Researcher: A cysteine sits at the start of a helix on our target, Stringent starvation protein A. How does the starting nanobody meet the surface around it?

Target sequence: MEKSFYHIVPCSRSARLIRKFRRHGIHFEVEAIPNSDNVRFLFPDLPVKQYHVVHLVFGEAGSPYIEDVHLAIIKVHE

Starting nanobody: QVQLQESGGGLVQAGGSLRVSCAASGRPSSDYTVAWFRQAPGKEREFLAAMLWGDTPVYGDSVRGRFTISRDYAKNSVDLQLDGLRPEDTAVYYCAAIDPDEGFLRAENYDYWGQGTQVTVSS

Predicted starting complex, target first:
Amino acid sequence: MEKSFYHIVPCSRSARLIRKFRRHGIHFEVEAIPNSDNVRFLFPDLPVKQYHVVHLVFGEAGSPYIEDVHLAIIKVHE
Amino acid sequence: QVQLQESGGGLVQAGGSLRVSCAASGRPSSDYTVAWFRQAPGKEREFLAAMLWGDTPVYGDSVRGRFTISRDYAKNSVDLQLDGLRPEDTAVYYCAAIDPDEGFLRAENYDYWGQGTQVTVSS
Repeated sequence: MEKSFYHIVPCSRSARLIRKFRRHGIHFEVEAIPNSDNVRFLFPDLPVKQYHVVHLVFGEAGSPYIEDVHLAIIKVHE
Repeated sequence: QVQLQESGGGLVQAGGSLRVSCAASGRPSSDYTVAWFRQAPGKEREFLAAMLWGDTPVYGDSVRGRFTISRDYAKNSVDLQLDGLRPEDTAVYYCAAIDPDEGFLRAENYDYWGQGTQVTVSS
């Protein structure tokens, strides 16, 4: 998966979020944050409808994923 | 109540591979978050990988790209493939299980533990 943006969430919410995103057919990966009670939910560039679901779930835009070289161009989806 | 038993540890040369297996009994492993930890002498237990709800894997930073977690429904097991092994991977490897709605990165949160399997990587 080409990673574009991420959200940091508590581990205890992971199962609910996995369930929700799978219901919408949303691709994601989960990455551990060392010495933390949080994980990163990693997303590719998403179709507009799916990006909207993610944005509504988190109430904000995600952070650009930096590890894999380039910041993704953040698309404005309505 | 789930019971966990690790197997597959042993002695291997650097660069080698091993597969460790966490066999669950009493309950399906898919009812839990099942994770692998390791502990080297004098160190704290280190999170390696977990199999989350819906077969979603998550990996710790130190093993990303080298270790692969998988679930075998027929054997009711959660396995960890250890590739590219180095002497610093020498440790007791533990499998553990916790309710999916709990935090899974901290070892102290886990309710069920196996007895561990020794992995030793020679230079």

Modeller: All structures and outcomes here are computed, so experiments might show something different. Numbering is sequential along each chain. In the binder's CDR3, F104 and L105 rest against that cysteine, C11, with F104 also reaching target V39, while R106 forms a salt bridge with target D37. In CDR2, L52, W53 and T56 gather around target I18, and T56 and the G54 backbone hydrogen-bond to target R22. Binder V58 lies along the target strand from V30 to A32, and framework D61 meets target P34. Each variant is compared with the parent, the best design so far.

Researcher: Is the D55T/R106K variant a stronger binder?

Modeller: No, it's predicted to be weaker. In the parent, D55 grazes target R22 and R106 pairs with target D37. Threonine removes a negative charge near that arginine, and lysine reshapes a positive one. The variant has no reliable placement on the target, so the cause is unclear.

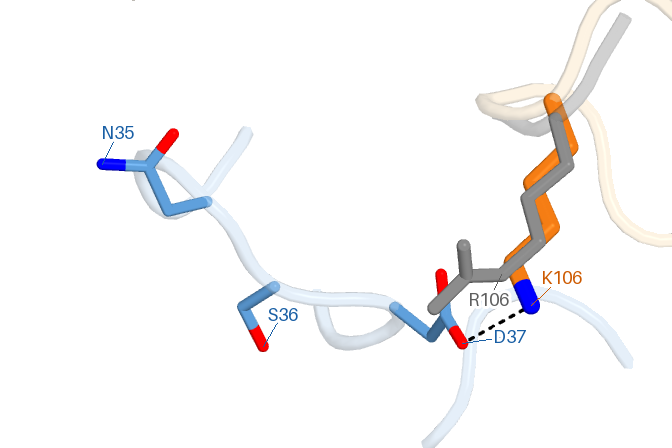
R106K is shown with the old side chain gray, the new one orange, and target N35, S36 and D37 blue. The close-ups each come from a single predicted structure, whose polar contacts are dashed; the description keeps to bonds found in a majority of the models.

Researcher: Is binding better after F104A/L105T, or not?

Modeller: It's predicted to be worse. Both original side chains cover target C11. Alanine removes the ring, and threonine is smaller and more polar than leucine. Lost hydrophobic contact is a likely explanation, though the new arrangement is uncertain.

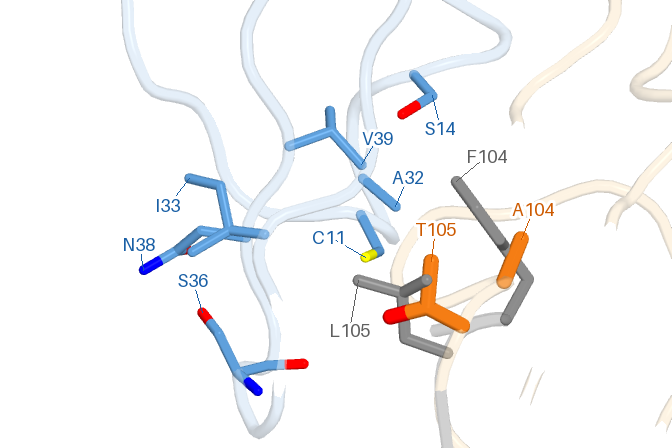
F104A/L105T is overlaid on the parent's pose near target C11, A32 and V39.

Researcher: Would D101E make the binder better?

Modeller: Probably not; it looks worse in the prediction. Binder D101 only brushes target S12 and A15. Glutamate keeps the charge and adds a methylene, and with no dependable structure for the variant, the contacts don't explain the loss.

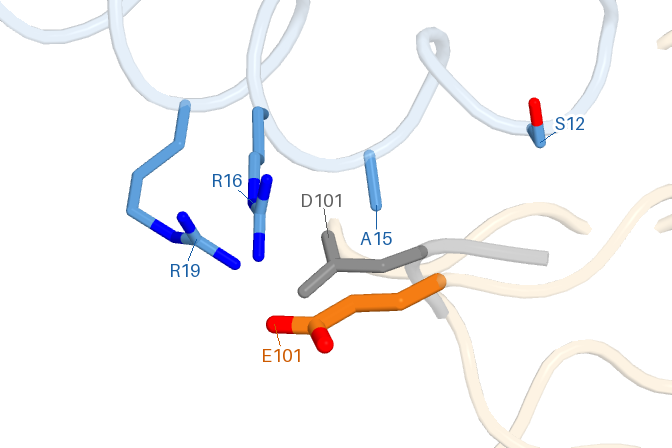
D101E appears beside target S12, A15, R16 and R19.

Researcher: Is the D101Y/F104M variant a stronger binder?

Modeller: No, it's modelled as weaker, with its position unresolved. Tyrosine adds bulk near target S12 and A15, while flexible methionine replaces the ring against target C11 and V39. Either could disturb the fit.

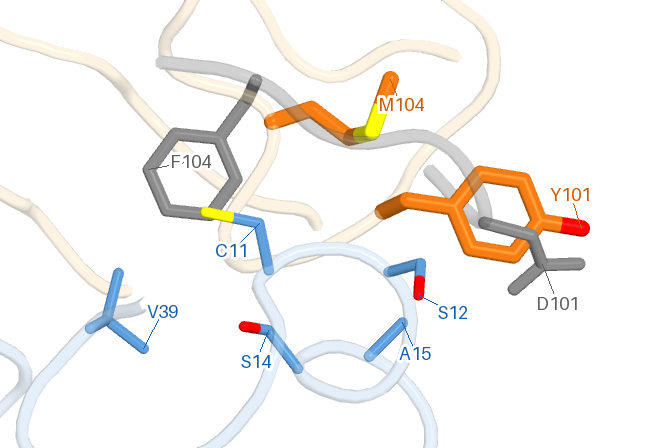
D101Y/F104M is overlaid on the parent's pose near target C11, S12, A15 and V39.

Researcher: Is binding better after T56S/Y59W, or not?

Modeller: Predicted binding is worse. Serine keeps the hydroxyl that T56 offers target R22, but lacks the methyl that may help it fit against target I18. Tryptophan enlarges a residue that only skims target A32. The new contacts are uncertain, and neither substitution can be singled out.

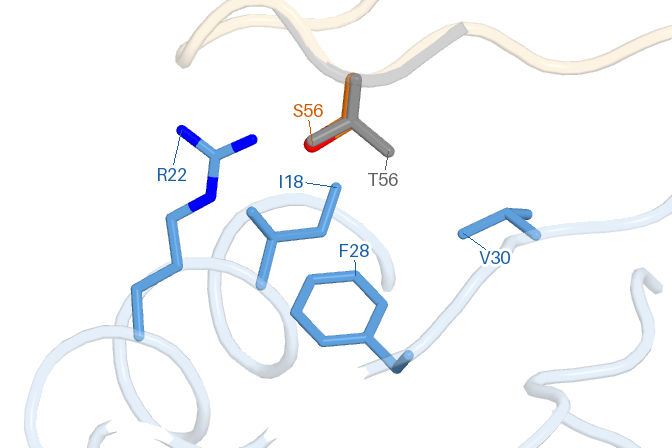
T56S is overlaid on the parent's pose beside target I18, R22, F28 and V30.

Researcher: Would D101V/F104E make the binder better?

Modeller: Probably not; it's computed to be worse, without a clear binding geometry. Glutamate would put a charge where F104 meets the nonpolar target residues C11 and V39, which is usually costly. Removing the acid at binder position 101 may matter too.

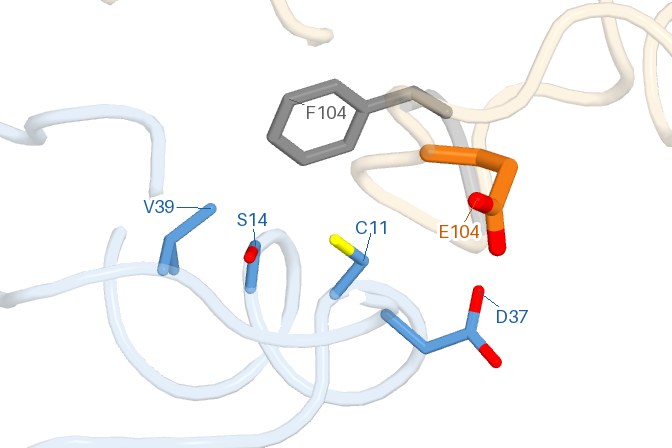
F104E is overlaid on the parent's pose near target C11, S14, D37 and V39.

Researcher: Is the P100K/R106K variant a stronger binder?

Modeller: No, it's expected to be weaker. Binder P100 makes only glancing contact with target A15, but proline restricts the backbone and may help shape CDR3. The partner of target D37 changes as well, and there is no trustworthy placement to separate the effects.

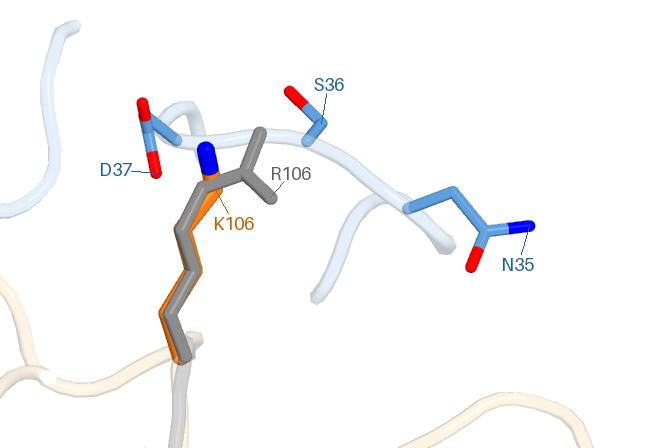
R106K is overlaid on the parent's pose beside target N35, S36 and D37.

Researcher: Is binding better after T56K, or not?

Modeller: It's worse, by the prediction. T56 nestles against target I18 and hydrogen-bonds to target R22. Lysine removes the hydroxyl and brings a long, positive side chain near that arginine. Repulsion or poor fit is plausible, although the variant's contacts remain unknown.

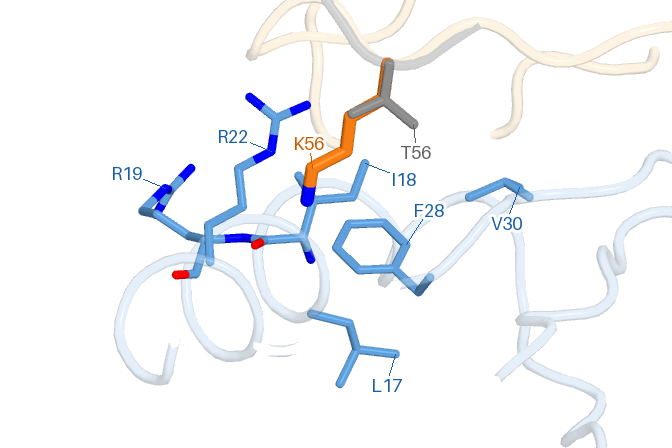
T56K is overlaid on the parent's pose among target I18, R19, R22 and V30.

Researcher: Would P100N/R106Y make the binder better?

Modeller: Probably not; the modelled result is worse, with no settled pose. Asparagine may loosen the loop near target A15, and tyrosine cannot reproduce the salt bridge to target D37. Either or both could contribute.

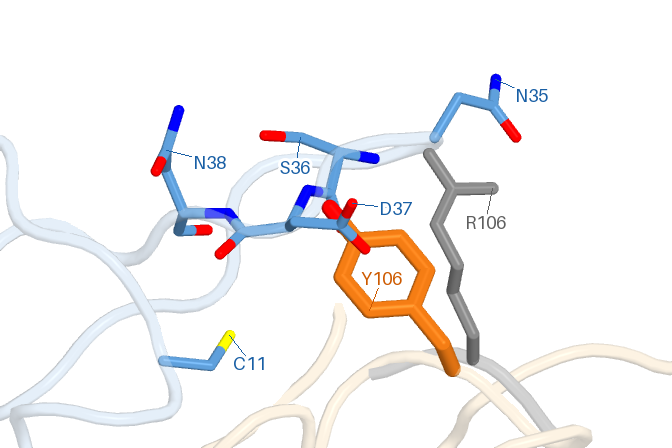
R106Y is overlaid on the parent's pose near target C11, S36, D37 and N38.

Researcher: Is the variant with R106K alone a stronger binder?

Modeller: Yes, it's predicted to be stronger, and it becomes the parent. K106 still lies against target D37, though the salt bridge is no longer modelled, so the contacts don't explain the gain. Since lysine helps alone, D55T and P100K are the likely liabilities in its earlier pairings.

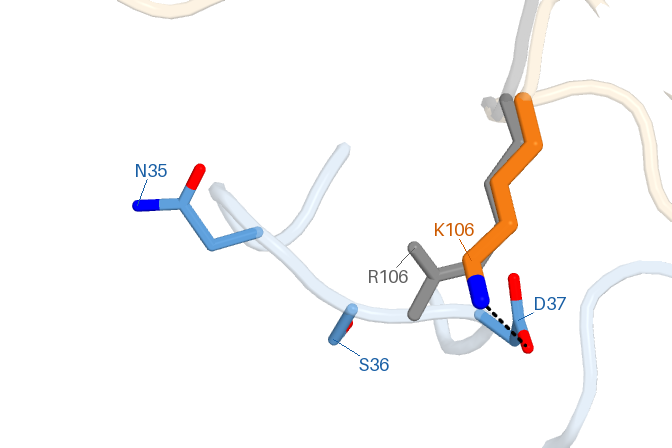
R106K appears beside target N35, S36 and D37.

Researcher: Is binding better after V58F, or not?

Modeller: It's predicted to be far worse. The compact binder valine fits against target V30, E31 and A32. Phenylalanine is also hydrophobic but much larger, and the variant cannot be placed reliably. I infer that there is too little room along this strand for a ring.

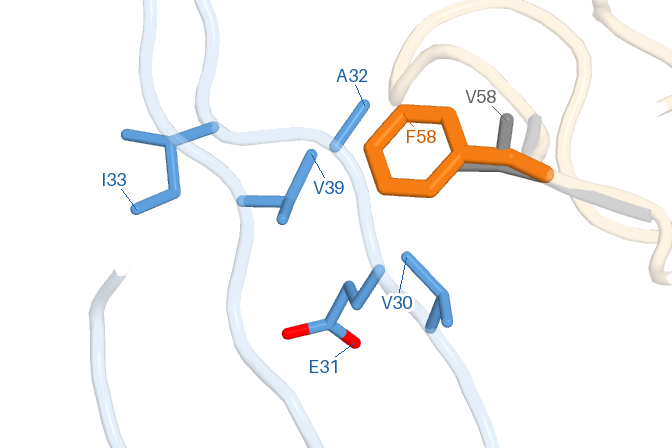
V58F is overlaid on the parent's pose along target V30, E31 and A32.

Researcher: Would V58F/D101E make the binder better?

Modeller: Probably not; it looks far worse in the prediction. In this parent, D101 forms a salt bridge with target R16, and whether glutamate keeps it is unresolved. V58F alone already brings a large loss, so this shows only that D101E doesn't rescue it.

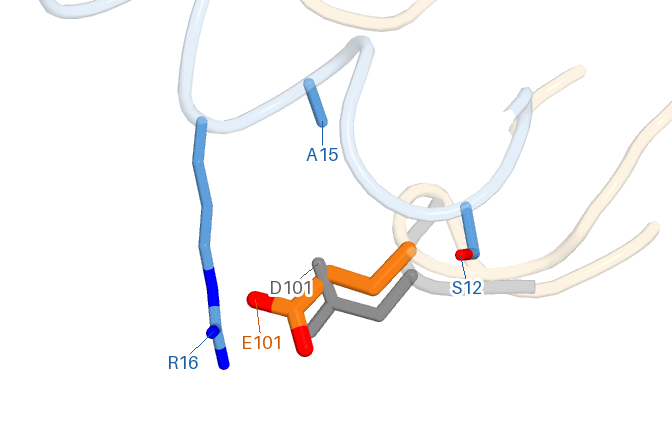
D101E is overlaid on the parent's pose beside target S12, A15 and R16.

Researcher: Is the V58E/G103L variant a stronger binder?

Modeller: No, it's computed to be much weaker, with no dependable placement. Glutamate would bring a negative charge to the strand holding target V30 and E31. Leucine adds bulk where binder G103 passes close to target C11 and S12. Both are plausible problems.

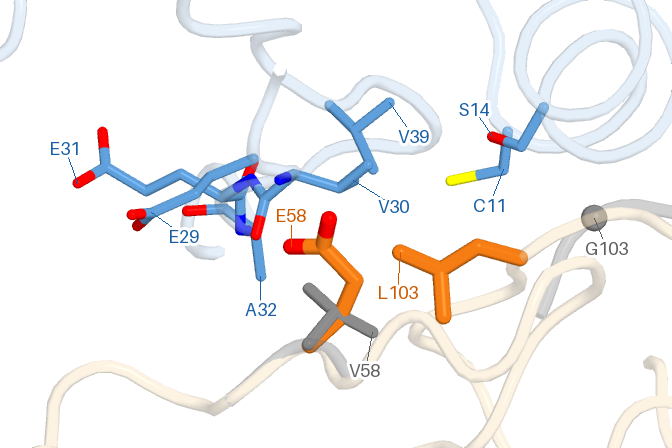
V58E/G103L is overlaid on the parent's pose near target C11, V30, E31 and A32.

Researcher: Is binding better after G103Y/F104V, or not?

Modeller: Modelled binding is much worse. Tyrosine could crowd target C11 and S12 or strain a turn that suits glycine, while valine may not reach target C11 and V39 as F104 does. With the new geometry uncertain, both remain inferences.

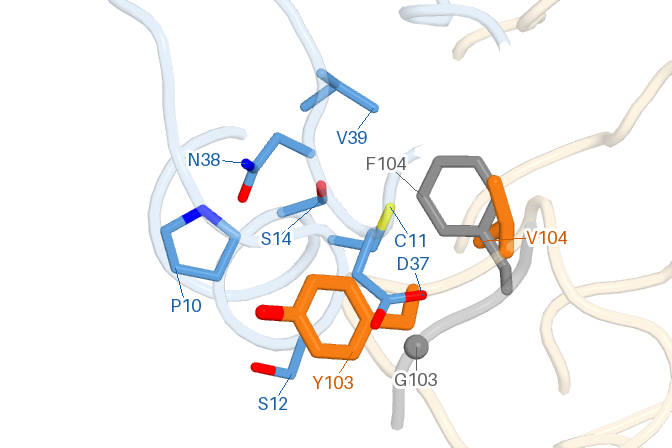
G103Y/F104V is overlaid on the parent's pose near target C11, S12 and V39.

Researcher: Would E102R/K106Y make the binder better?

Modeller: Probably, yes. The prediction improves, and both substitutions pass into the parent. R102, like the glutamate before it, only skims target C11 and S12. Y106 keeps the contact with target D37 and adds S36.

Elsewhere, binder R64 gains a salt bridge with target E31 and binder L105 meets target A32, while binder T56 loses a contact with target V30. The interface may have shifted as a whole, and neither substitution can take sole credit.

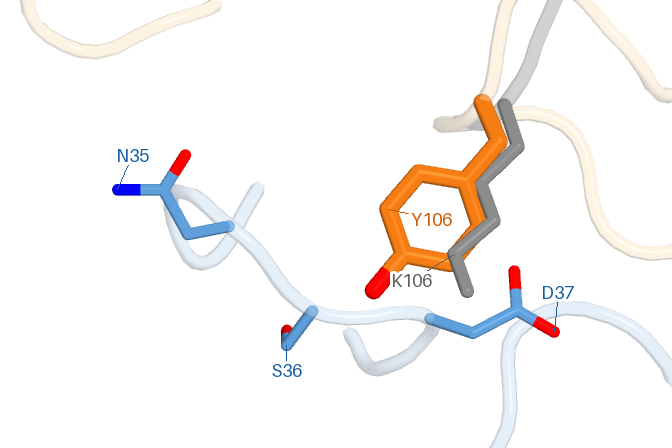
K106Y appears beside target N35, S36 and D37.

Researcher: Is the D55Y/G103F variant a stronger binder?

Modeller: No, it's predicted to be far weaker, and its pose is unclear. In the parent, D55 grazes target R22, and G103 lightly contacts target C11, S12 and D37. Another bulky replacement for glycine suggests crowding, but losing the acid near R22 could also hurt.

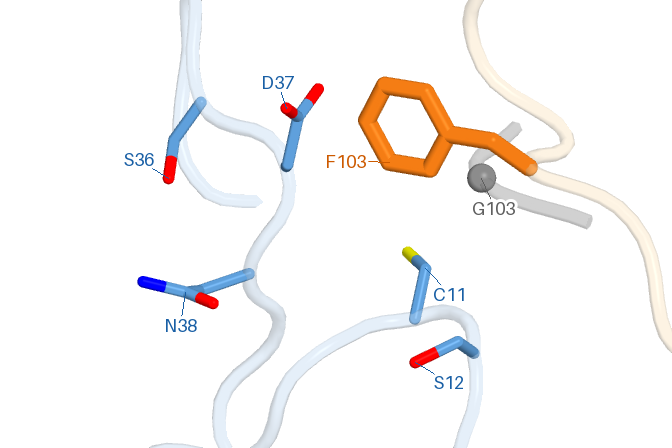
G103F is overlaid on the parent's pose near target C11, S12 and D37.

Researcher: Is binding better after D101E/Y106K, or not?

Modeller: Better, yes, as predicted, and both substitutions are kept. In this parent, D101 merely brushes target S12, whereas the longer E101 lies against target R16 and forms a salt bridge with it. K106 retains target D37 but gives up S36. Binder R64 loses its bridge to target E31, and binder L105 leaves target A32.

Reaching R16 may outweigh those losses, but length alone can't be the reason, because D101E is unfavorable in the starting design. Any benefit probably depends on its surroundings, which now include binder R102 and K106.

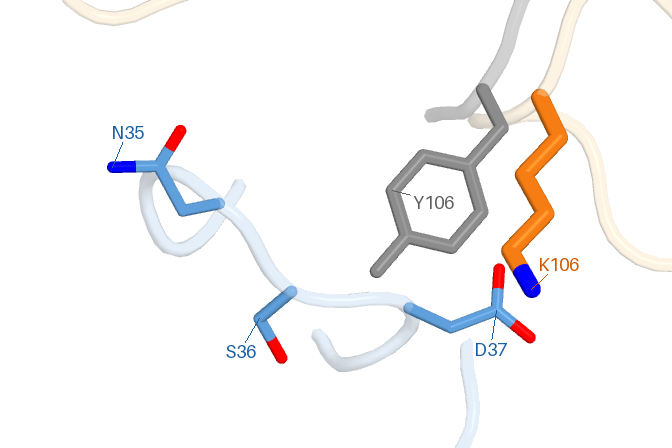
Y106K appears beside target N35, S36 and D37.

Researcher: Which design comes out best overall?

Modeller: The one carrying D101E/E102R/R106K relative to the start. It is predicted to bind far better than the starting nanobody, and its interface is modelled with confidence.

Final sequence: QVQLQESGGGLVQAGGSLRVSCAASGRPSSDYTVAWFRQAPGKEREFLAAMLWGDTPVYGDSVRGRFTISRDYAKNSVDLQLDGLRPEDTAVYYCAAIDPERGFLKAENYDYWGQGTQVTVSS

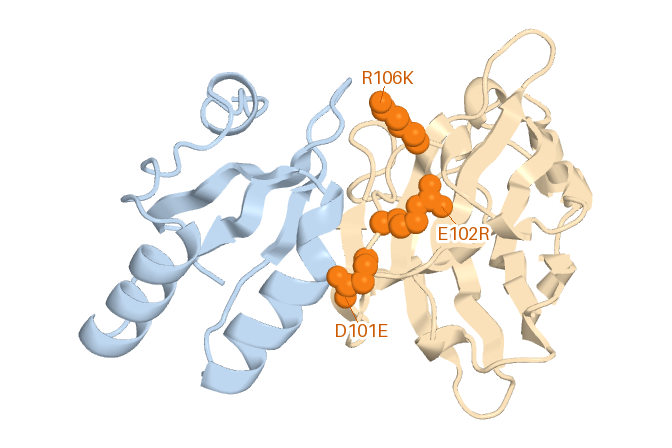
The whole final complex shows the target in pale blue and the binder in pale orange, with the side chains of D101E/E102R/R106K as orange spheres.

Researcher: What does this target want from a binder?

Modeller: The predictions favor hydrophobic contact in two areas, with polar partners alongside. In CDR2, binder L52 and W53 cover target I18, with W53 also reaching target A15 and R19, though no variant changes either. A small hydroxyl-bearing side chain, T56, joins the G54 backbone in holding target R22, and a compact nonpolar one, V58, suits the target strand from V30 to A32.

In CDR3, the predictions favor aromatic F104 and aliphatic L105 over target C11. They also favor E101, R102 and K106 as a combination, with the glutamate reaching target R16 and the lysine beside target D37.

The clearest things to avoid are a large ring at binder position 58 and lysine at 56. The predictions also lean against an acid at 58, bulk at 103, and replacing D55, P100 or F104, though that evidence comes from paired substitutions.